The target is an HMA domain-containing protein from Actinomycetota.

Target sequence: MSISVEVQVIGMTCGHCVSAVTEEVSGVAGVTGVDVDLAAGRVTITSESGFDLDEVEAAIAEAGYSLA

Starting minibinder sequence: SNNLEVKLSMFEEDGKVVLPFKVTAFIPEARAKAERIRQIIIDIARREARGREVEVIPQGEDGRFNIKFGPDMKPTPDVKRILNKIMAAVAQQ

Backbone model:
């Protein structure tokens, strides 16, 4: 079973933010995939086991951005 | 390898938080599990709203539906807490 969560992220305005967000969010327990749509400001997070959105919010903050 | 997919997101519409869901069975054998997952999502959303307004809006016949909360439900912490509980319960299926 695949679980996919799409969140809106504020402040992603440059190309290098894709790798920063991907790196930080990929480190969250249970996350198996991260897709960043820079133009939309949207991050899609994939998991088989689920994950904690509080940890994702913290990872996005570590990358320098915010959940909408 | 994936016989079933659960997609979810969040947006605001007219000052109310909306959670779009899509629960997709890719093989016929997964259809009963997909229906159980749909019901679990709805049950958790209603339970965790704690008497606040919750509307379930079907979005066709392809496993899509929206859960719309009343204006007193905030994205953080209210809806994020509910999403975490939904994800944990779905992952156990």
């Amino acid at each position: 079973m695949s679980i996919s969560v799409e969140v809106q992220v504020i402040g992603m305005t440059c190309g290098h933010c894709v790798s920063a967000v991907t790196e930080e969010v990929s480190g969250v327990a249970g996350v198996t995939g991260v897709d960043v749509d820079l133009a939309a400001g949207r991050v899609t997070i994939t998991s088989e086991s689920g994950f904690d959105l509080d940890e994702v919010e913290a990872a996005i903050a570590e990358a320098g951005y915010s959940l909408a | 390898s994936n016989n079933l997919e659960v997609k979810l997101s969040m947006f605001e519409e007219d000052g109310k938080v909306v959670l779009p869901f899509k629960v997709t069975a890719f093989i016929p054998e997964a259809r009963a599990k997909a229906e159980r997952i749909r019901q679990i999502i709805i049950d958790i959303a209603r339970r965790e709203a704690r008497g606040r307004e919750v509307e379930v809006i079907p979005q066709g016949e392809d496993g899509r539906f929206n859960i719309k909360f009343g204006p007193d439900m905030k994205p953080t912490p209210d809806v994020k807490r509910i999403l975490n509980k939904i994800m944990a319960a779905v992952a156990q299926q």

All structures and binding outcomes here are computed, with no measurements behind them.

Would you expect isoleucine in place of the binder's Leu4, with methionine in place of Pro75, to help it engage the target? Yes, they are predicted to help. Ile4 keeps leucine's contact with target Met1 and its backbone hydrogen bond to Ser2, and binder Ile37 now meets Met1 too. Position 75 makes no lasting contact either way. Neither mutation can be credited alone, and both enter the running best.

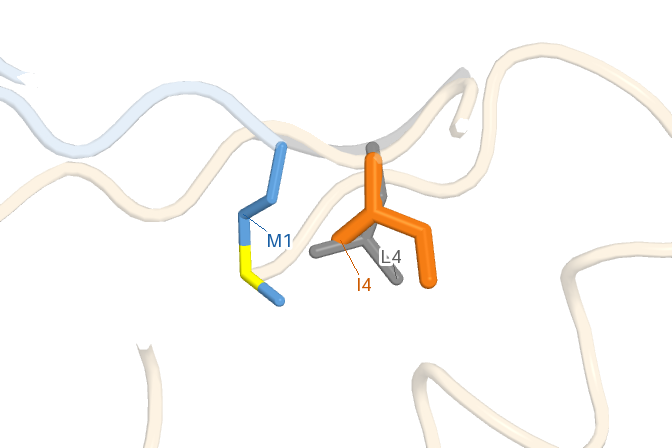
Isoleucine (orange) in place of Leu4 (gray), beside target Met1 (blue). In every panel, a dashed line is a polar contact in that particular model; the text follows the consensus of the predictions, so the two can differ.

If we put leucine in place of Ser9, tyrosine in place of Gln59 and proline in place of Gly70, would binding suffer? Yes, predicted binding suffers badly. Leu9 still lies against target Glu6, and the other two loop positions stay off the interface. Binder Ile37 loses target Met1, but other contacts form, so the interface offers no clear explanation.

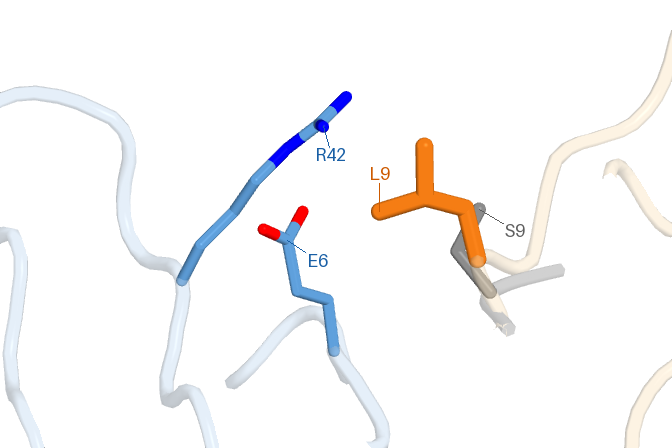
Leucine in place of Ser9, with target Glu6 and Arg42.

Can you tell me what isoleucine in place of Asn2 and leucine in place of Ile4 do to affinity? They lower predicted affinity. Position 2 only grazes the target, before and after. Leu4 keeps the backbone bond to target Ser2 but lets go of Met1, which may account for the decline.

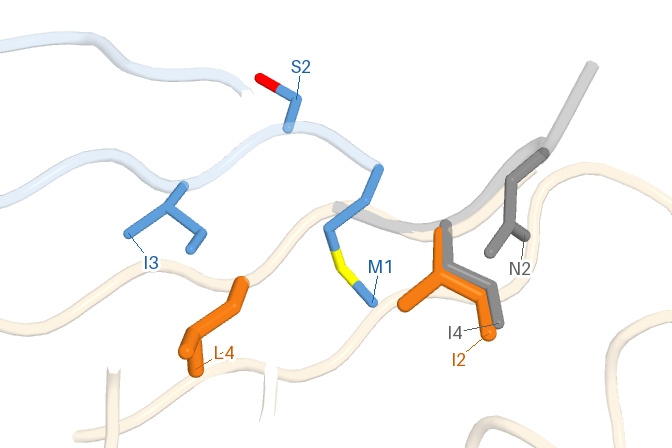
Leucine in place of Ile4 and isoleucine in place of Asn2, overlaid near target Met1, Ser2 and Ile3.

What do you predict for complex formation with lysine in place of Val6? It is predicted to be strongly disfavoured. Val6 pairs its backbone with target Ser2 and Ser4. With lysine the binder shifts, and Lys6 lies instead against target Gly11, Met12, Cys17, Ile60 and Gly64. A long, charged side chain apparently cannot fit where valine supports the strand pairing.

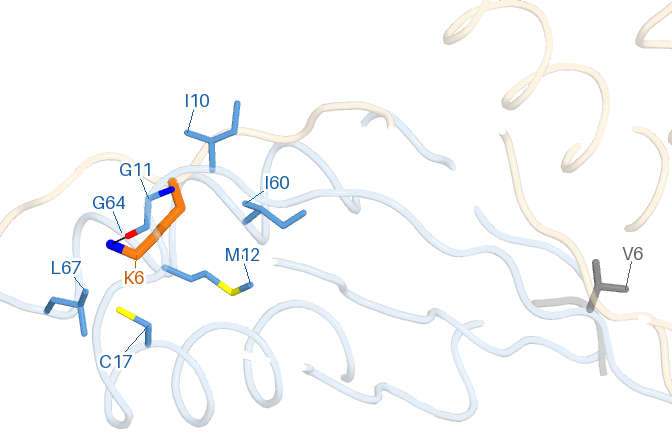
Lysine in place of Val6, with the old binder overlaid, near target Gly11, Met12 and Cys17.

Would you expect valine in place of Leu8, glycine in place of Asp72 and valine in place of Thr76 to help? Yes, modelled engagement improves. Val8 preserves the backbone bonds to target Ser4 and Glu6 and the contact with Val5, while position 72 stays clear. Val76 gains target Leu67, plausibly because a methyl suits that nonpolar neighbour better than threonine's hydroxyl. All three mutations are carried forward, their separate effects unknown.

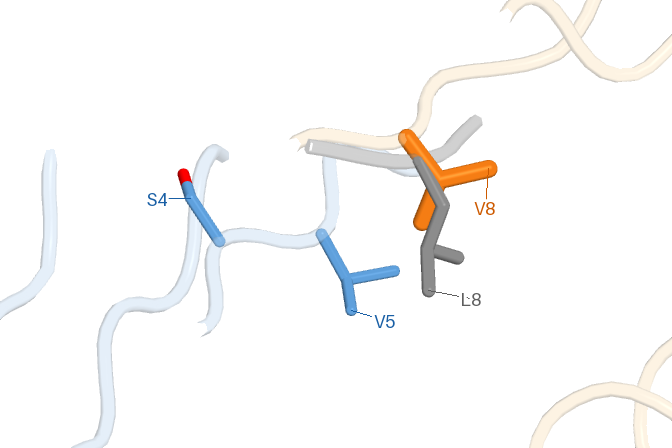
Valine in place of Leu8, beside target Ser4 and Val5.

With leucine in place of Val8 and tryptophan in place of Met87, would binding suffer? Yes, computed binding falls sharply. Leu8 retains valine's contacts, but Trp87 gives up target Phe51 and Leu53, resting on Ile3 and Gly50. The rigid ring probably fits this hydrophobic patch less well than flexible methionine, though its effect is not isolated.

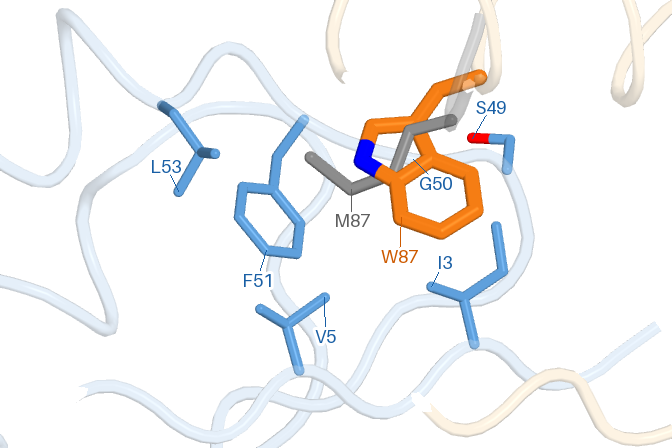
Tryptophan in place of Met87, with target Ile3, Gly50, Phe51 and Leu53.

What do histidine in place of Val6 and methionine in place of Lys80 do to affinity? They lower predicted affinity greatly, and no reliable arrangement of the complex emerges. Methionine cannot form Lys80's salt bridges to target Asp54 and Glu57, and histidine puts a polar ring on the pairing strand. Either could be responsible.

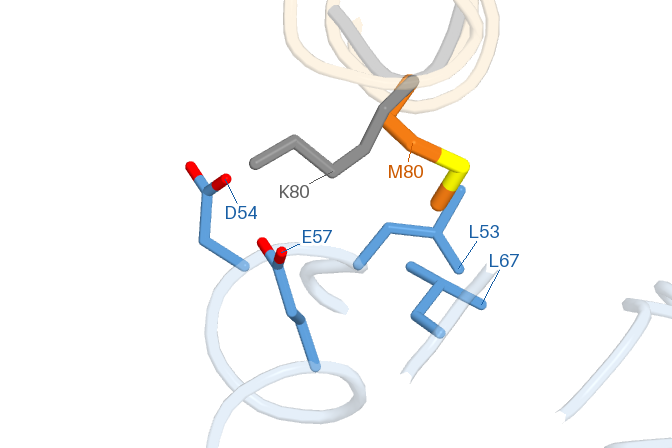
Methionine in place of Lys80, laid onto the earlier pose beside target Asp54 and Glu57.

How would complex formation fare with aspartate in place of Glu5 and leucine in place of Asn84? It is predicted to be heavily disfavoured. Asn84 hydrogen-bonds to target Asp52 and the backbone of Leu53, which leucine's side chain cannot do. Asp5 gains a hydrogen bond to target Ser2, and binder Lys7 a salt bridge to target Glu6, but these apparently fail to compensate.

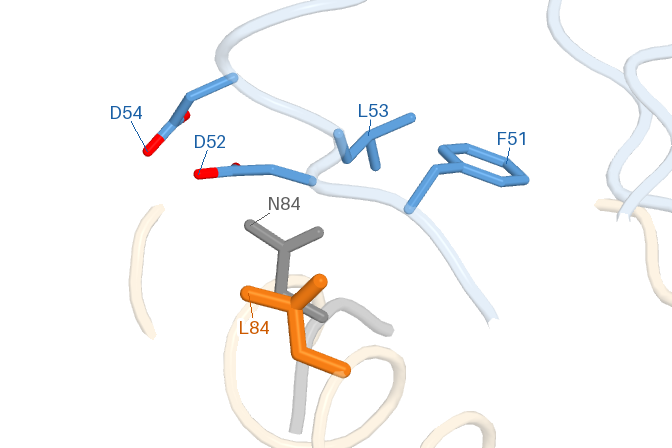
Leucine in place of Asn84, near target Phe51, Asp52 and Leu53.

Would you expect alanine in place of Met10 to help the binder engage? Yes, it is predicted to help, and it joins the running best. Met10's contact with target Val7 and backbone bond to Arg42 disappear, and alanine merely brushes Glu6. However, binder Val76 gains target Ala68, and binder Lys80 settles against target Glu57 and Leu67. Trimming the loop may let the second helix seat better.

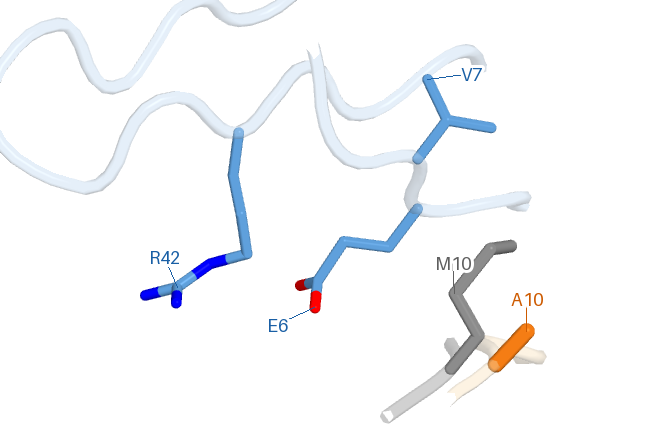
Alanine in place of Met10, with target Glu6, Val7 and Arg42.

If we put arginine in place of Ser9 and tyrosines in place of Val76 and Ala91, would binding suffer? Yes, it is expected to weaken. Arg9 still meets target Glu6. Both tyrosines add packing and hydrogen bonds to the target's backbone, Tyr76 at Gln8 and Tyr91 at Met1, Ile3 and Ser47. Yet binder Lys80 and Met87 lose target Leu67 and Val5 respectively, so the added bulk may disturb more useful packing.

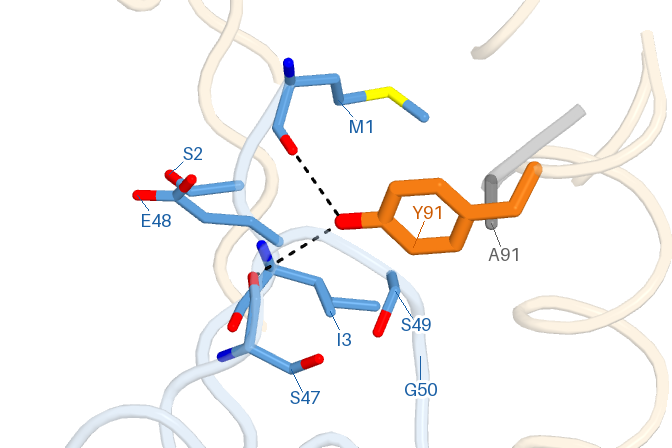
Tyrosine in place of Ala91, among target Met1, Ile3, Ser47 and Ser49.

Can you tell me what glycine in place of Ser1 and glutamine in place of Lys33 do to affinity? They leave predicted affinity about unchanged, and neither is kept. Ser1's backbone bond to target Met1 vanishes, while position 33 still only skims that residue. The bond at the chain's tip seems dispensable.

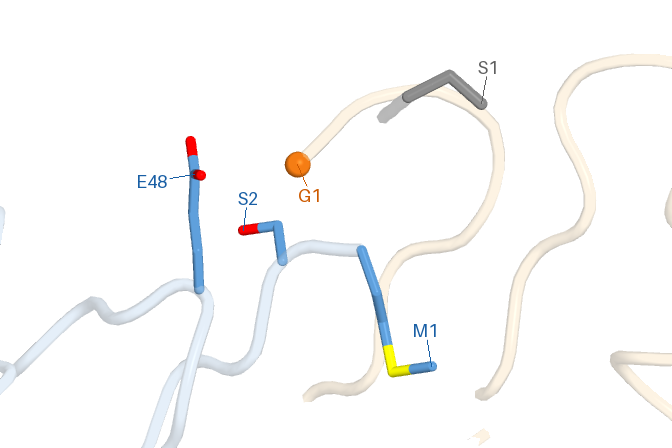
Glycine in place of Ser1, with the old binder overlaid, near target Met1, Ser2 and Glu48.

What do you predict for the complex with arginine in place of Val90? Its formation is predicted to be strongly disfavoured. Valine nestles against target Met1 and Ile3. Arginine bonds to the backbone of target Glu48 but loses Ile3, and binder Val76 and Lys80 shed contacts further along the helix. A new polar bond seems a poor trade for compact hydrophobic packing.

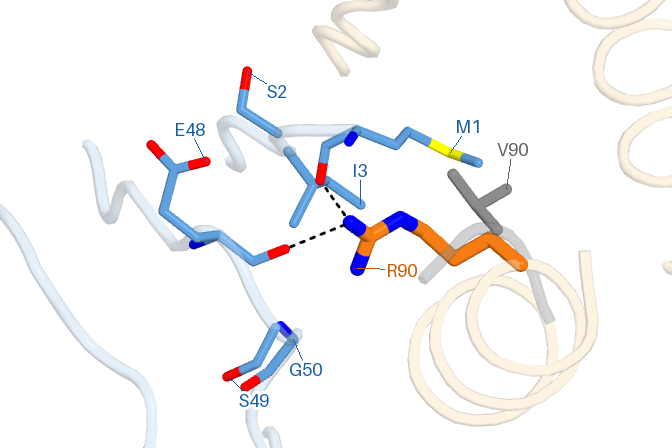
Arginine in place of Val90, with target Met1, Ile3 and Glu48.

Would you expect arginine in place of Ser9 and alanine in place of Leu83 to help? No, they are predicted to hinder engagement severely. Arg9 stays on target Glu6, but Ala83 scarcely reaches target Leu53, which leucine covered, and binder Val76 loses target Leu67 and Ala68. Lost hydrophobic support for the helix is a plausible cause, though arginine may contribute.

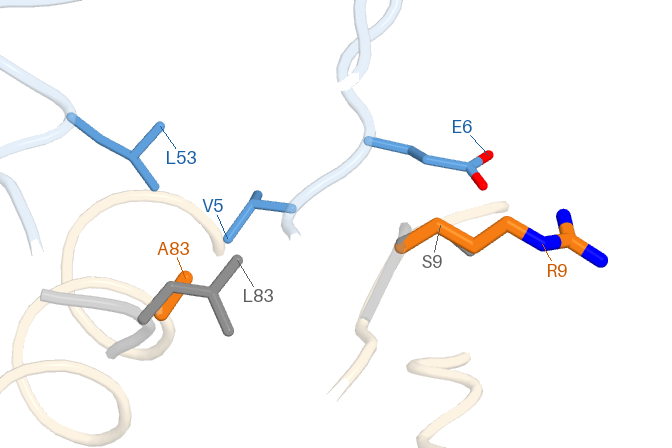
Arginine in place of Ser9 and alanine in place of Leu83, with target Val5, Glu6 and Leu53.

With leucine in place of Val8, lysine in place of Arg52 and isoleucine in place of Val90, would binding suffer? No, predicted binding holds roughly steady, and the running best stands. Leu8 keeps the strand pairing, Ile90 keeps target Met1 and Ile3, and binder position 52 remains off the interface. Conserving the chemistry appears sufficient, which also points to tryptophan as the trouble in the earlier variant combining Leu8 and Trp87.

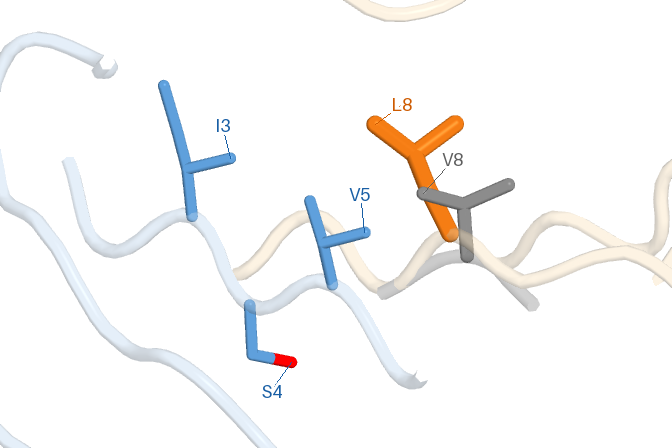
Leucine in place of Val8, beside target Ile3, Ser4 and Val5.

What does histidine in place of Met87 do to affinity? It lowers computed affinity steeply. His87 gains a hydrogen bond to the backbone of target Phe51 but loses Val5 and Leu53, while binder Val76 and Lys80 come away from target Leu67. As with tryptophan, a ring seems unable to fill this patch the way methionine does.

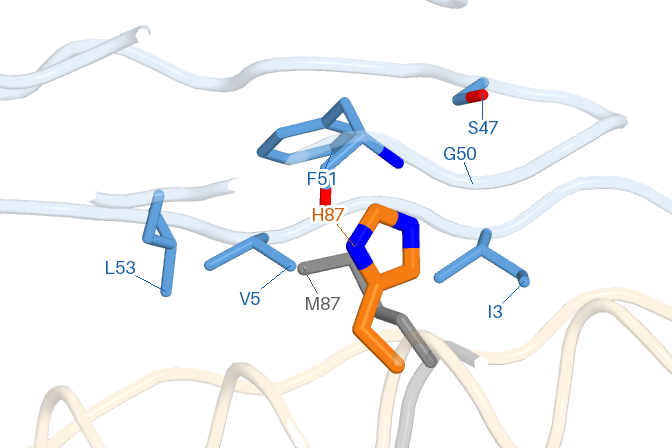
Histidine in place of Met87, with target Ile3, Val5, Phe51 and Leu53.

How would complex formation fare with arginine in place of Ile4 and alanine in place of Lys33? It is predicted to be essentially unaffected, so the variant is not carried forward. Arg4 keeps the backbone bond to target Ser2 and still lies against Met1, perhaps through its hydrocarbon stem. Ala33 gives up only a glancing touch of that methionine.

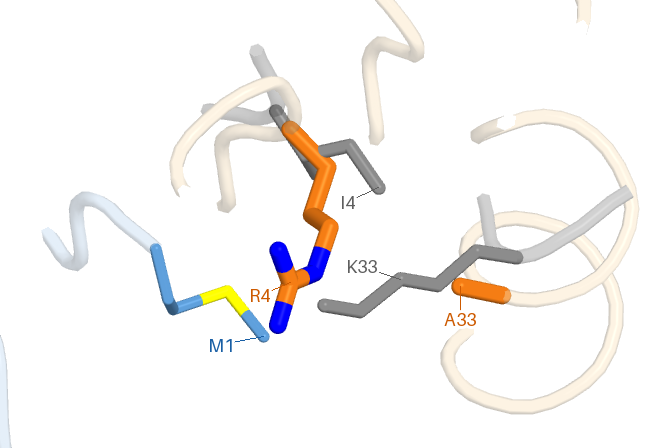
Arginine in place of Ile4 and alanine in place of Lys33, near target Met1.

The best design overall is the Ala10 variant, which also carries Ile4, Val8, Gly72, Met75 and Val76 and is predicted to bind far better than the start.

Its sequence: SNNIEVKVSAFEEDGKVVLPFKVTAFIPEARAKAERIRQIIIDIARREARGREVEVIPQGEDGRFNIKFGPGMKMVPDVKRILNKIMAAVAQQ

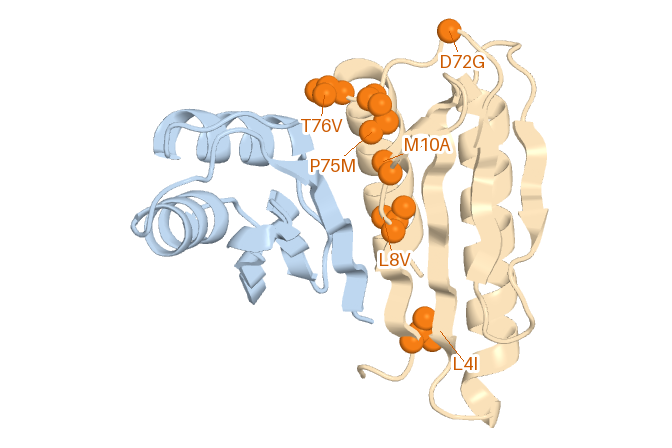
The final complex, with the target pale blue, the binder pale orange and side chains that differ from the start as orange spheres.

So what does this target want from a binder? The predictions favour a strand whose positions 4, 6 and 8 pair backbone to backbone with target Ser2, Ser4 and Glu6. Valine suits position 6, valine or leucine suits 8, and 4 accepts isoleucine or arginine. In the following loop, small alanine outdoes methionine at 10.

They also favour a helix with valine at 76 against target Leu67, leucine at 83 against Leu53, flexible methionine at 87 among Ile3, Val5, Phe51 and Leu53, and valine or isoleucine at 90 against Met1 and Ile3. Binder Lys80 and Asn84 supply polar partners for target Asp54, Glu57 and Asp52. The evidence is firmest at binder positions 6, 10, 87 and 90, each mutated alone.

The predictions argue against long, positively charged side chains at 6 or 90 and rings at 87. Less certainly, they discourage replacing Ser9, shrinking Leu83, making 80 or 84 nonpolar, and crowding 76 and 91 with tyrosines, even when new hydrogen bonds come with the change.